Reading the interface between a minibinder and a LytTR domain

The target, an HTH LytTR-type domain-containing protein from an unclassified Lysinibacillus: MQVARMELGKVVVYMVDGDWFEIKETLQELENLLGEQFVRISKSAIVNIDSIKTVKASFNGTMELYLENGYEEVISRTYRKQFKERLGVK

The starting design, a 91-residue minibinder: HMSEVEIILRKIRSYLEYFREVYKHADEEKKRLLKDAAEALRSASRFVRRVRREERGASEEERRRIRRELRRELDYLTIVFLIFRRRLKKQ

Folding the sequences together gives this model.
């Protein structure tokens, strides 16, 4: 799994090979089930940290994550502290 | 009292030194990652140096905007460093 997104009221999981699945769990439930490499980056998305190719700063101070296979996600301002804490693996 | 610009430039230098040390013993896959990391840091350095030039003639309102931009850049640099450090450790 590279990313999970809230789309049209459902959580959709996108896989490394390009497959995708709708699931019944909420993003919060999914966040609790997933391993440490998965981090909540907004109210609408969870990403696999190990799939991130690069990061770019956006105009208003948001950050865009560019994933393998071309997925693009945005870290919301309120989730940056959590994101940085998860990246600071000790 | 060190300016925010100087703080950020010191962090960029420190991050580049970290990646330079890792590069000395890196395999080809890690060397490719390190080139991407270094380019991101060099691009940030060019941005911060440009902002430093703009600050010299800036009004108080412009200085407040510049400080906000610098804090965002520092946050960005921290995230870039942590992402690449994690990827290098996992290989």

The binder lays its third helix across a site built from target helices and strands. Binder Y76, I79 and I83 cover a greasy patch formed by target I52, V55, M63 and F83. On either side, binder D75 pairs with target R80 and K84, and binder R86 with target D50.

All structures and binding changes here are computed, with none measured in the lab. Each candidate carries replacements in the binder and is compared with the baseline, the best design so far.

Binder D75 also touches target M63, while I83 sits against target I52 and F83. Would D75E with I83V compromise the hold on the target? Unlikely; the predicted hold tightens, and this becomes the baseline. E75 keeps its salt bridges and lies closer along target R80, while V83 adds target V55. A longer acid and a smaller hydrophobe may both fit better, though their effects cannot be separated.

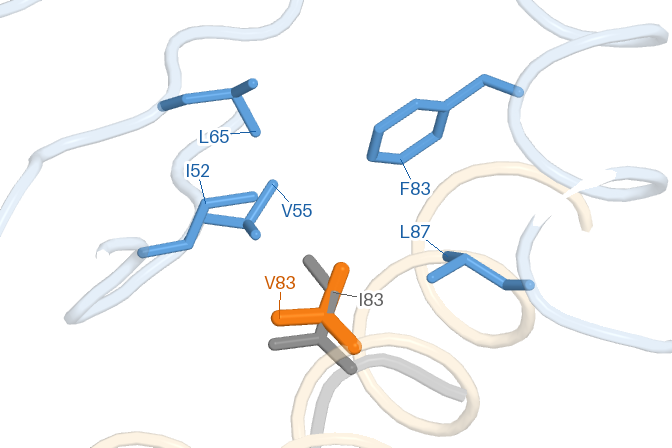
I83V beside target I52, V55 and F83, with the old side chain gray, the new one orange and target residues blue. Throughout, dashed lines are the polar contacts of just the one model drawn; some don't hold up in repeat predictions, and the text doesn't count them.

Binder D36, on the second helix, has no steady partner, while V83 nestles among target I52, V55 and F83. Is D36T with V83Y likely to gain or lose affinity? It is predicted to lose a great deal. The model cannot place the binder reliably, perhaps because tyrosine is too large for the space valine fills.

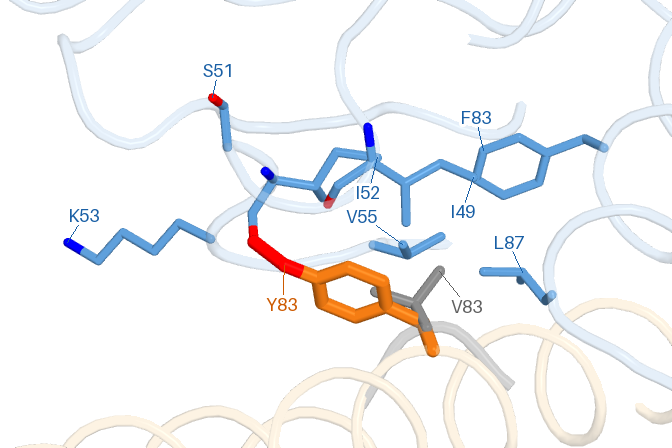
V83Y with target I52, V55, F83 and L87.

Binder V80 grazes target V55, and R85 hydrogen-bonds to the backbone of target G88. Is V80R with R85Y a gain or a loss for binding? Seemingly a large loss, with no trustworthy predicted pose. Putting a charge beside the greasy patch could be responsible, as could removing the arginine.

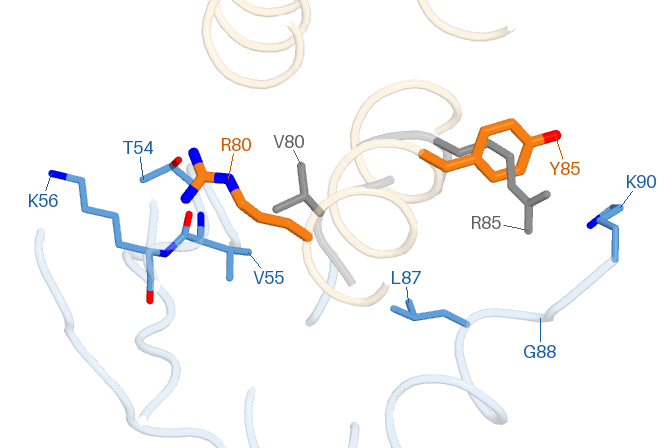
V80R and R85Y overlaid on the baseline pose, near target V55, L87 and G88.

Binder R86 touches target I49 and L87, and both it and binder K90 form salt bridges with target D50. Would R86W with K90R loosen the grip? No, the modelled grip becomes much tighter, and both replacements carry forward. W86 spreads over target E36, Q37, I49 and L87 and hydrogen-bonds to D50, while R90 pairs with target E36 and D50. The ring probably buries more surface while the arginine keeps the acids partnered.

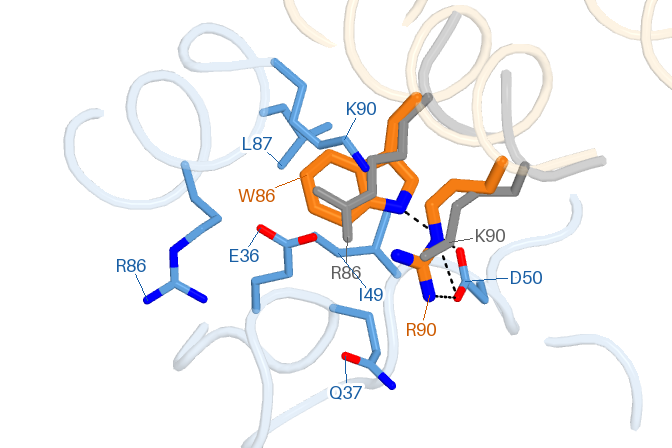
R86W and K90R with target E36, Q37, I49, D50 and L87.

Binder F84 rests on target T54, and R85 now only brushes target L87, G88 and K90. Should F84D with R85F raise or lower affinity? Predicted affinity falls sharply. F85 finds target V89, but D84 has no steady partner, and binder R87 loses its links to target D50 and E68. The new acid may distract that nearby arginine, although the loss of R85 is also a suspect.

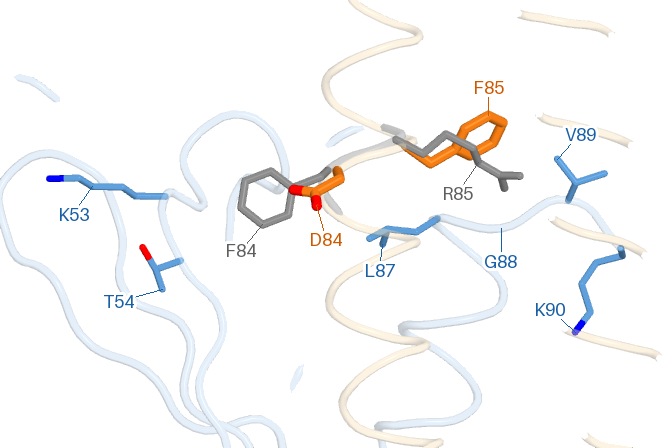
F84D and R85F near target T54, G88 and V89.

Binder D36 lies just within reach of target K53, and L82 leans on target K84 and L87. Does D36T with L82M help or hurt binding? It hurts, in the prediction. M82 keeps the same partners and T36 only skims target K53 and T54, while binder V83 and F84 slip away from target L87 and T54 respectively. These small shifts offer no clear cause.

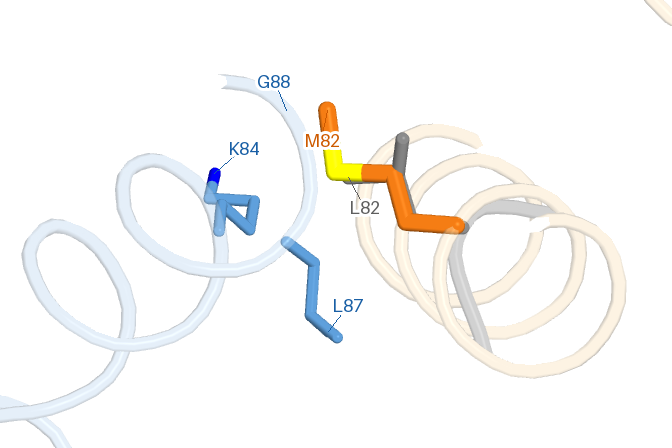
L82M with target K84, L87 and G88.

Binder E75 pairs with target R80 and K84, and V83 touches target I52, V55, F83 and L87. Would E75R with V83F compromise the hold? Yes, severely in the model, which settles on no dependable pose. A positive charge facing basic residues and a ring in a snug hollow are both plausible causes.

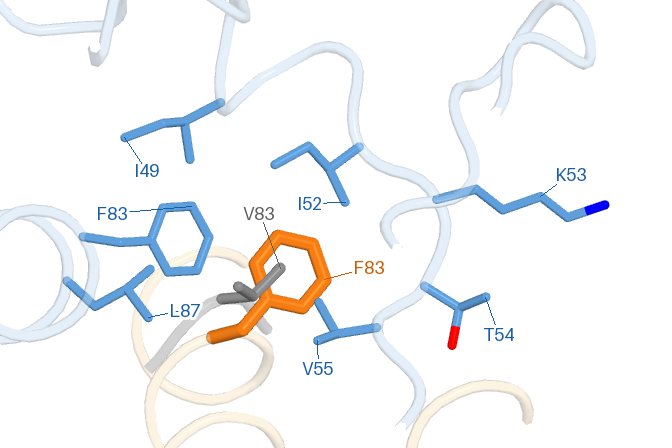
V83F with target I52, V55, F83 and L87.

Binder V83 occupies that same hollow, and R90 pairs with target E36 and D50. Is V83F with R90T likely to gain or lose affinity? A loss is predicted. The new phenylalanine trades target F83 and L87 for K53 and T54, as though it cannot fit inside, and T90 gives up the salt bridges. This milder result suggests that E75R added to the previous candidate's trouble.

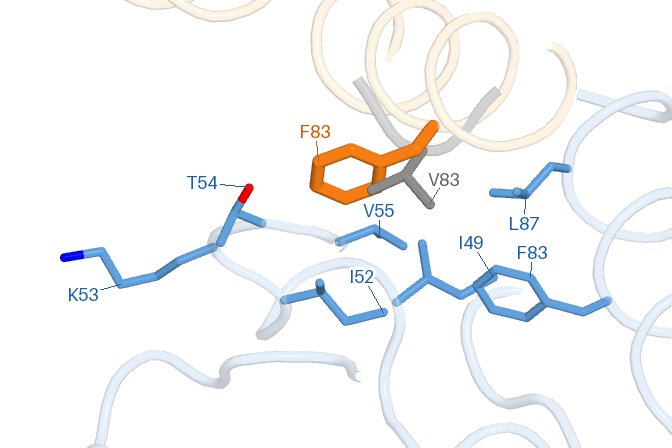
V83F with target I52, K53, T54 and V55.

Binder R72 makes only glancing contact with target F59, G61 and M63, while L82 lies against target K84 and L87. Is R72F with L82G a gain or a loss? Seemingly a large gain in predicted binding, and this is the new baseline. F72 settles onto target A57, G61, T62 and M63, a compact surface that plausibly suits a flat ring. G82 itself touches little, but binder T78 now reaches target V89 and R85 bonds to the backbone of target G88. Removing the leucine may let the target's tail approach.

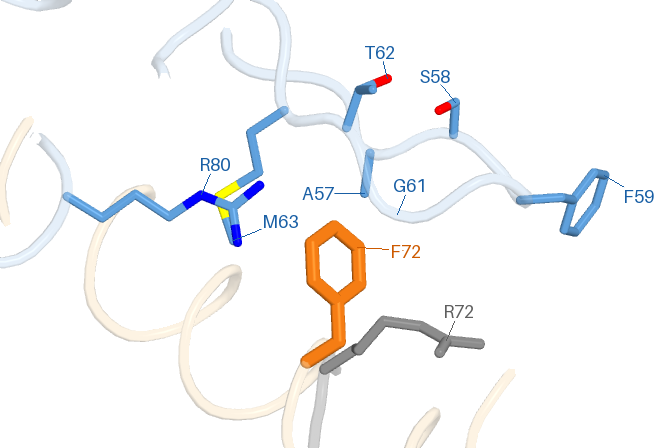
R72F with target A57, G61, T62 and M63.

Binder E29, on the second helix, has no steady partner, and T78 touches target V89. Would E29G with T78I weaken the hold? Unlikely; the predicted hold stays about the same, so the baseline stands. G29 remains out of contact, and I78 adds target K84, apparently too peripheral a contact to matter much.

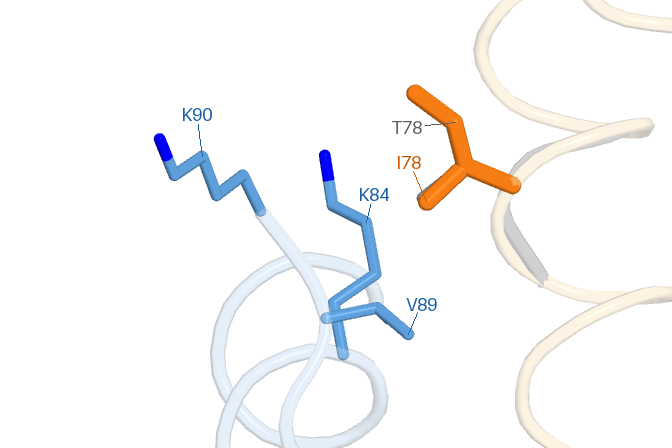
T78I with target K84, V89 and K90.

Binder E73 makes no lasting contact, while Y76 covers target V55, K56, A57 and M63 and hydrogen-bonds to the V55 backbone. Should E73R with Y76V raise or lower affinity? Likely neither; computed affinity holds, and the pair is not kept. V76 retains those neighbours without the hydrogen bond, and R73 reaches target A57. Either the bond is dispensable or the new contact compensates.

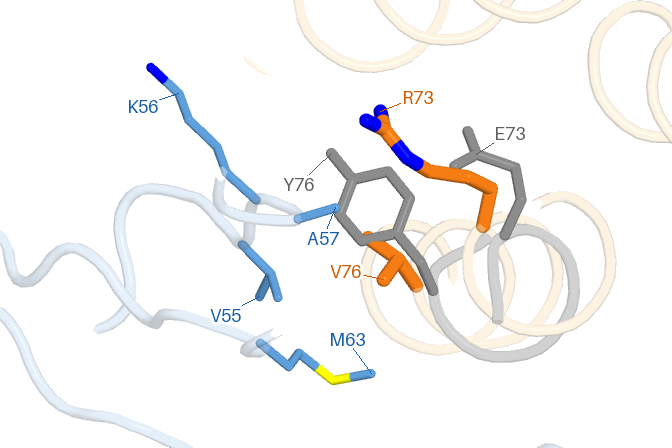
E73R and Y76V with target V55, K56, A57 and M63.

Binder T78 sits by target V89, and V80 grazes target V55. Does T78I with V80G help or hurt? The prediction is a wash, leaving the baseline in place. I78 extends to target K84 and K90, while G80 touches nothing steadily. Since T78I also changed little alongside E29G, the valine at 80 probably contributes little.

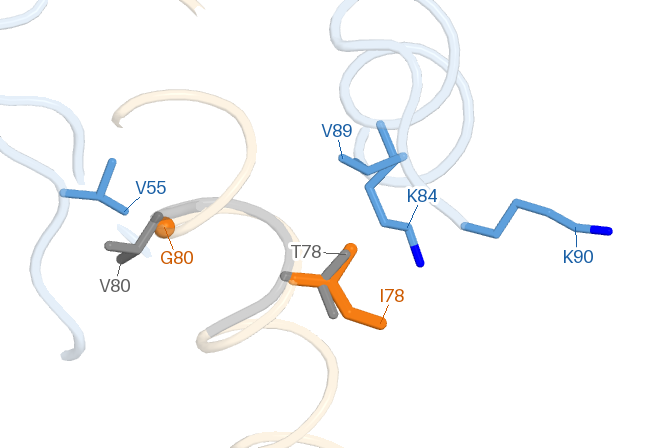
T78I and V80G near target V55, K84, V89 and K90.

Binder E75 touches target M63 and pairs with target R80 and K84, while R90 pairs with target D50. Would E75Y with R90D compromise the hold? Yes, the modelled hold weakens. Y75 keeps the same neighbours and bonds to the backbone of target R80, but cannot form salt bridges. D90 loses contact, as might be expected of an acid facing another acid.

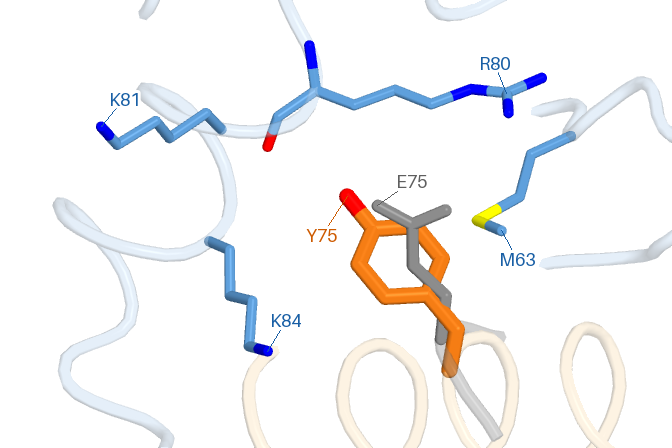
E75Y with target M63, R80 and K84.

With binder E75 back among target M63, R80 and K84, and R85 bonded to the backbone of target L87 and G88, is E75D with R85K likely to gain or lose affinity? It is predicted to lose heavily, although both charges are preserved. D75 keeps its salt bridges but no longer reaches target M63, and K85 has no steady partner. Reach may matter at 75, and lysine probably cannot copy arginine's broad array of hydrogen-bond donors.

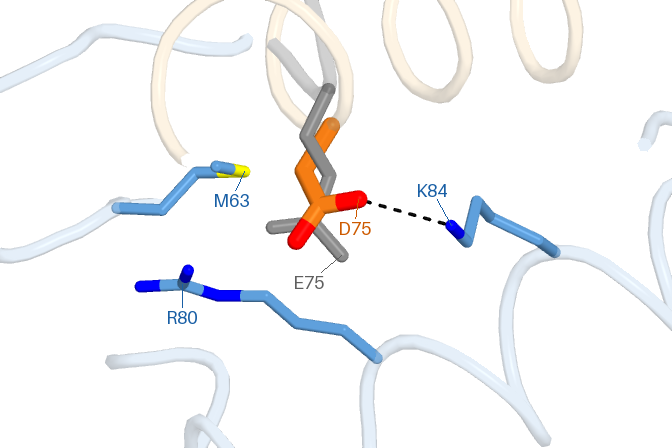
E75D with target M63, R80 and K84.

Binder I79 sits centrally against target V55, M63, F83 and K84. Binder R87 bonds to the backbone of target D50 and I52 and pairs with target E68. Is I79L with R87A a gain or a loss? Seemingly a large loss in the model, and the pose shifts. L79 leaves target V55 and F83, A87 loses the polar links, and binder F72 comes away from target A57 and G61. Either the altered hydrophobic shape or the missing arginine could unseat the helix.

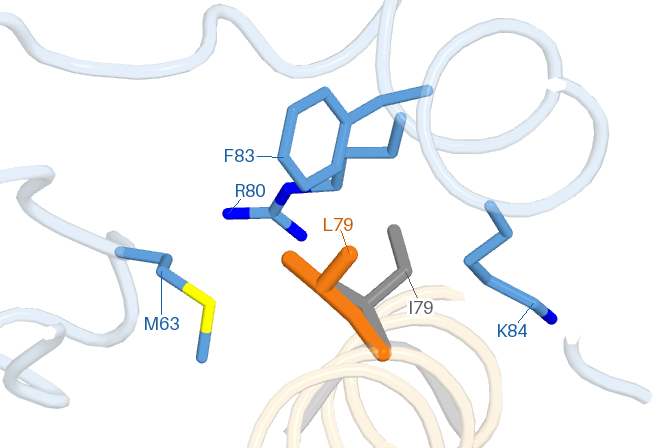
I79L with target M63, R80, F83 and K84, the old binder overlaid on the new pose.

Binder R85 holds the backbone of target L87 and G88, and R87 that of target D50 and I52. Would R85L with R87S loosen the grip? Yes, the predicted grip is far weaker. L85 merely brushes target V89, and S87 makes no lasting contact. Leucine's side chain cannot donate hydrogen bonds and serine is probably too short, so both anchors go.

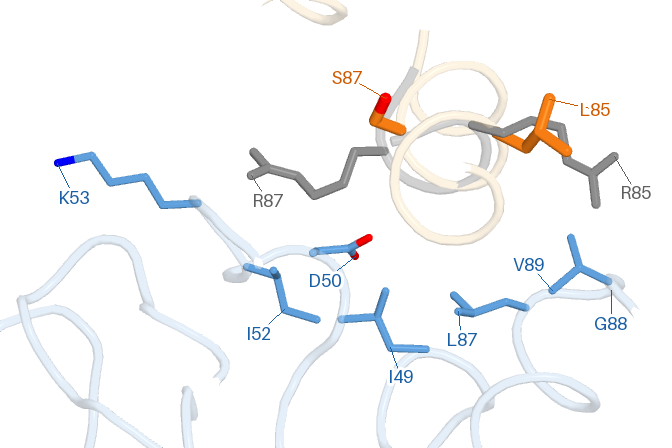
R85L and R87S with target D50, I52, L87 and G88.

Binder F72 covers target A57, G61, T62 and M63, next to Y76 on target V55, K56, A57 and M63. Should F72S with Y76M raise or lower affinity? Computed affinity drops. S72 hardly reaches the surface, and M76 loses target A57 and the backbone bond to V55. Because valine was tolerated at 76, albeit with E73R, losing the ring at 72 is the likelier cause.

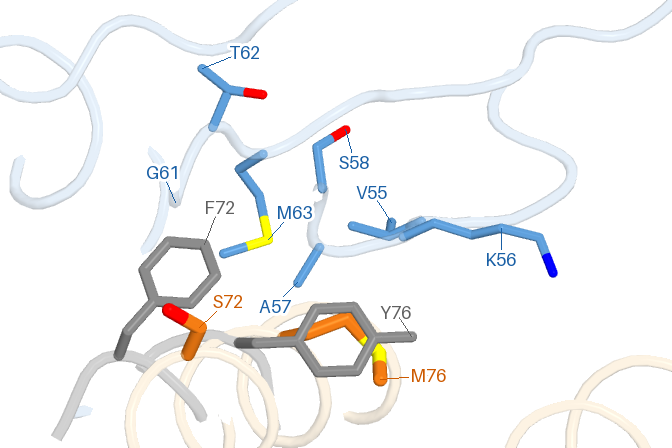
F72S and Y76M with target V55, A57, G61 and M63.

The best design overall carries R72F, D75E, L82G, I83V, R86W and K90R. It has a confidently modelled interface and is predicted to bind far better than the start.

Its sequence: HMSEVEIILRKIRSYLEYFREVYKHADEEKKRLLKDAAEALRSASRFVRRVRREERGASEEERRRIRRELRFELEYLTIVFGVFRWRLKRQ

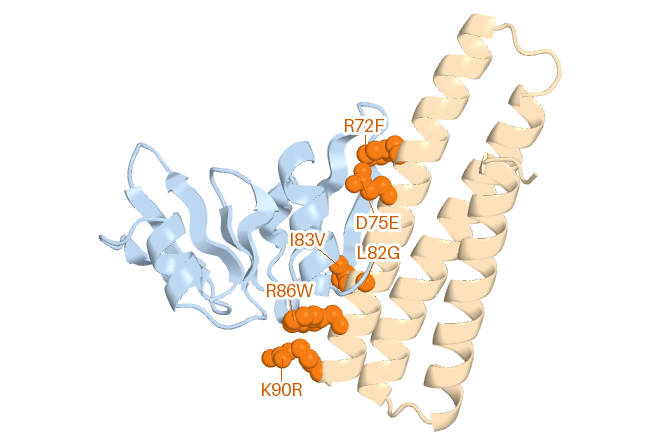
The final complex, with the target pale blue, the binder pale orange and side chains that differ from the start as orange spheres.

Replacements came in pairs, so preferences at single positions are inferences. The predictions favor a helix with compact hydrophobes at its centre, binder I79 and V83, over target I52, V55, M63 and F83. Aromatic rings suit the flanks, with F72 on the surface around target G61 and W86 beside target I49 and L87. Position 76 covers the target strand and may not need tyrosine, 78 and 80 allow some freedom, and 82 does well with minimal bulk.

Around that core, the predictions favor glutamate at binder 75 facing target R80 and K84, a positive residue at 90 facing target D50, and arginines at 85 and 87 to hold the target's backbone. They argue against aromatics at 83 and against removing or reversing the charges at 75 and 90. Every candidate that replaces binder R85 or R87 is predicted to bind far worse, so those arginines are best left in place.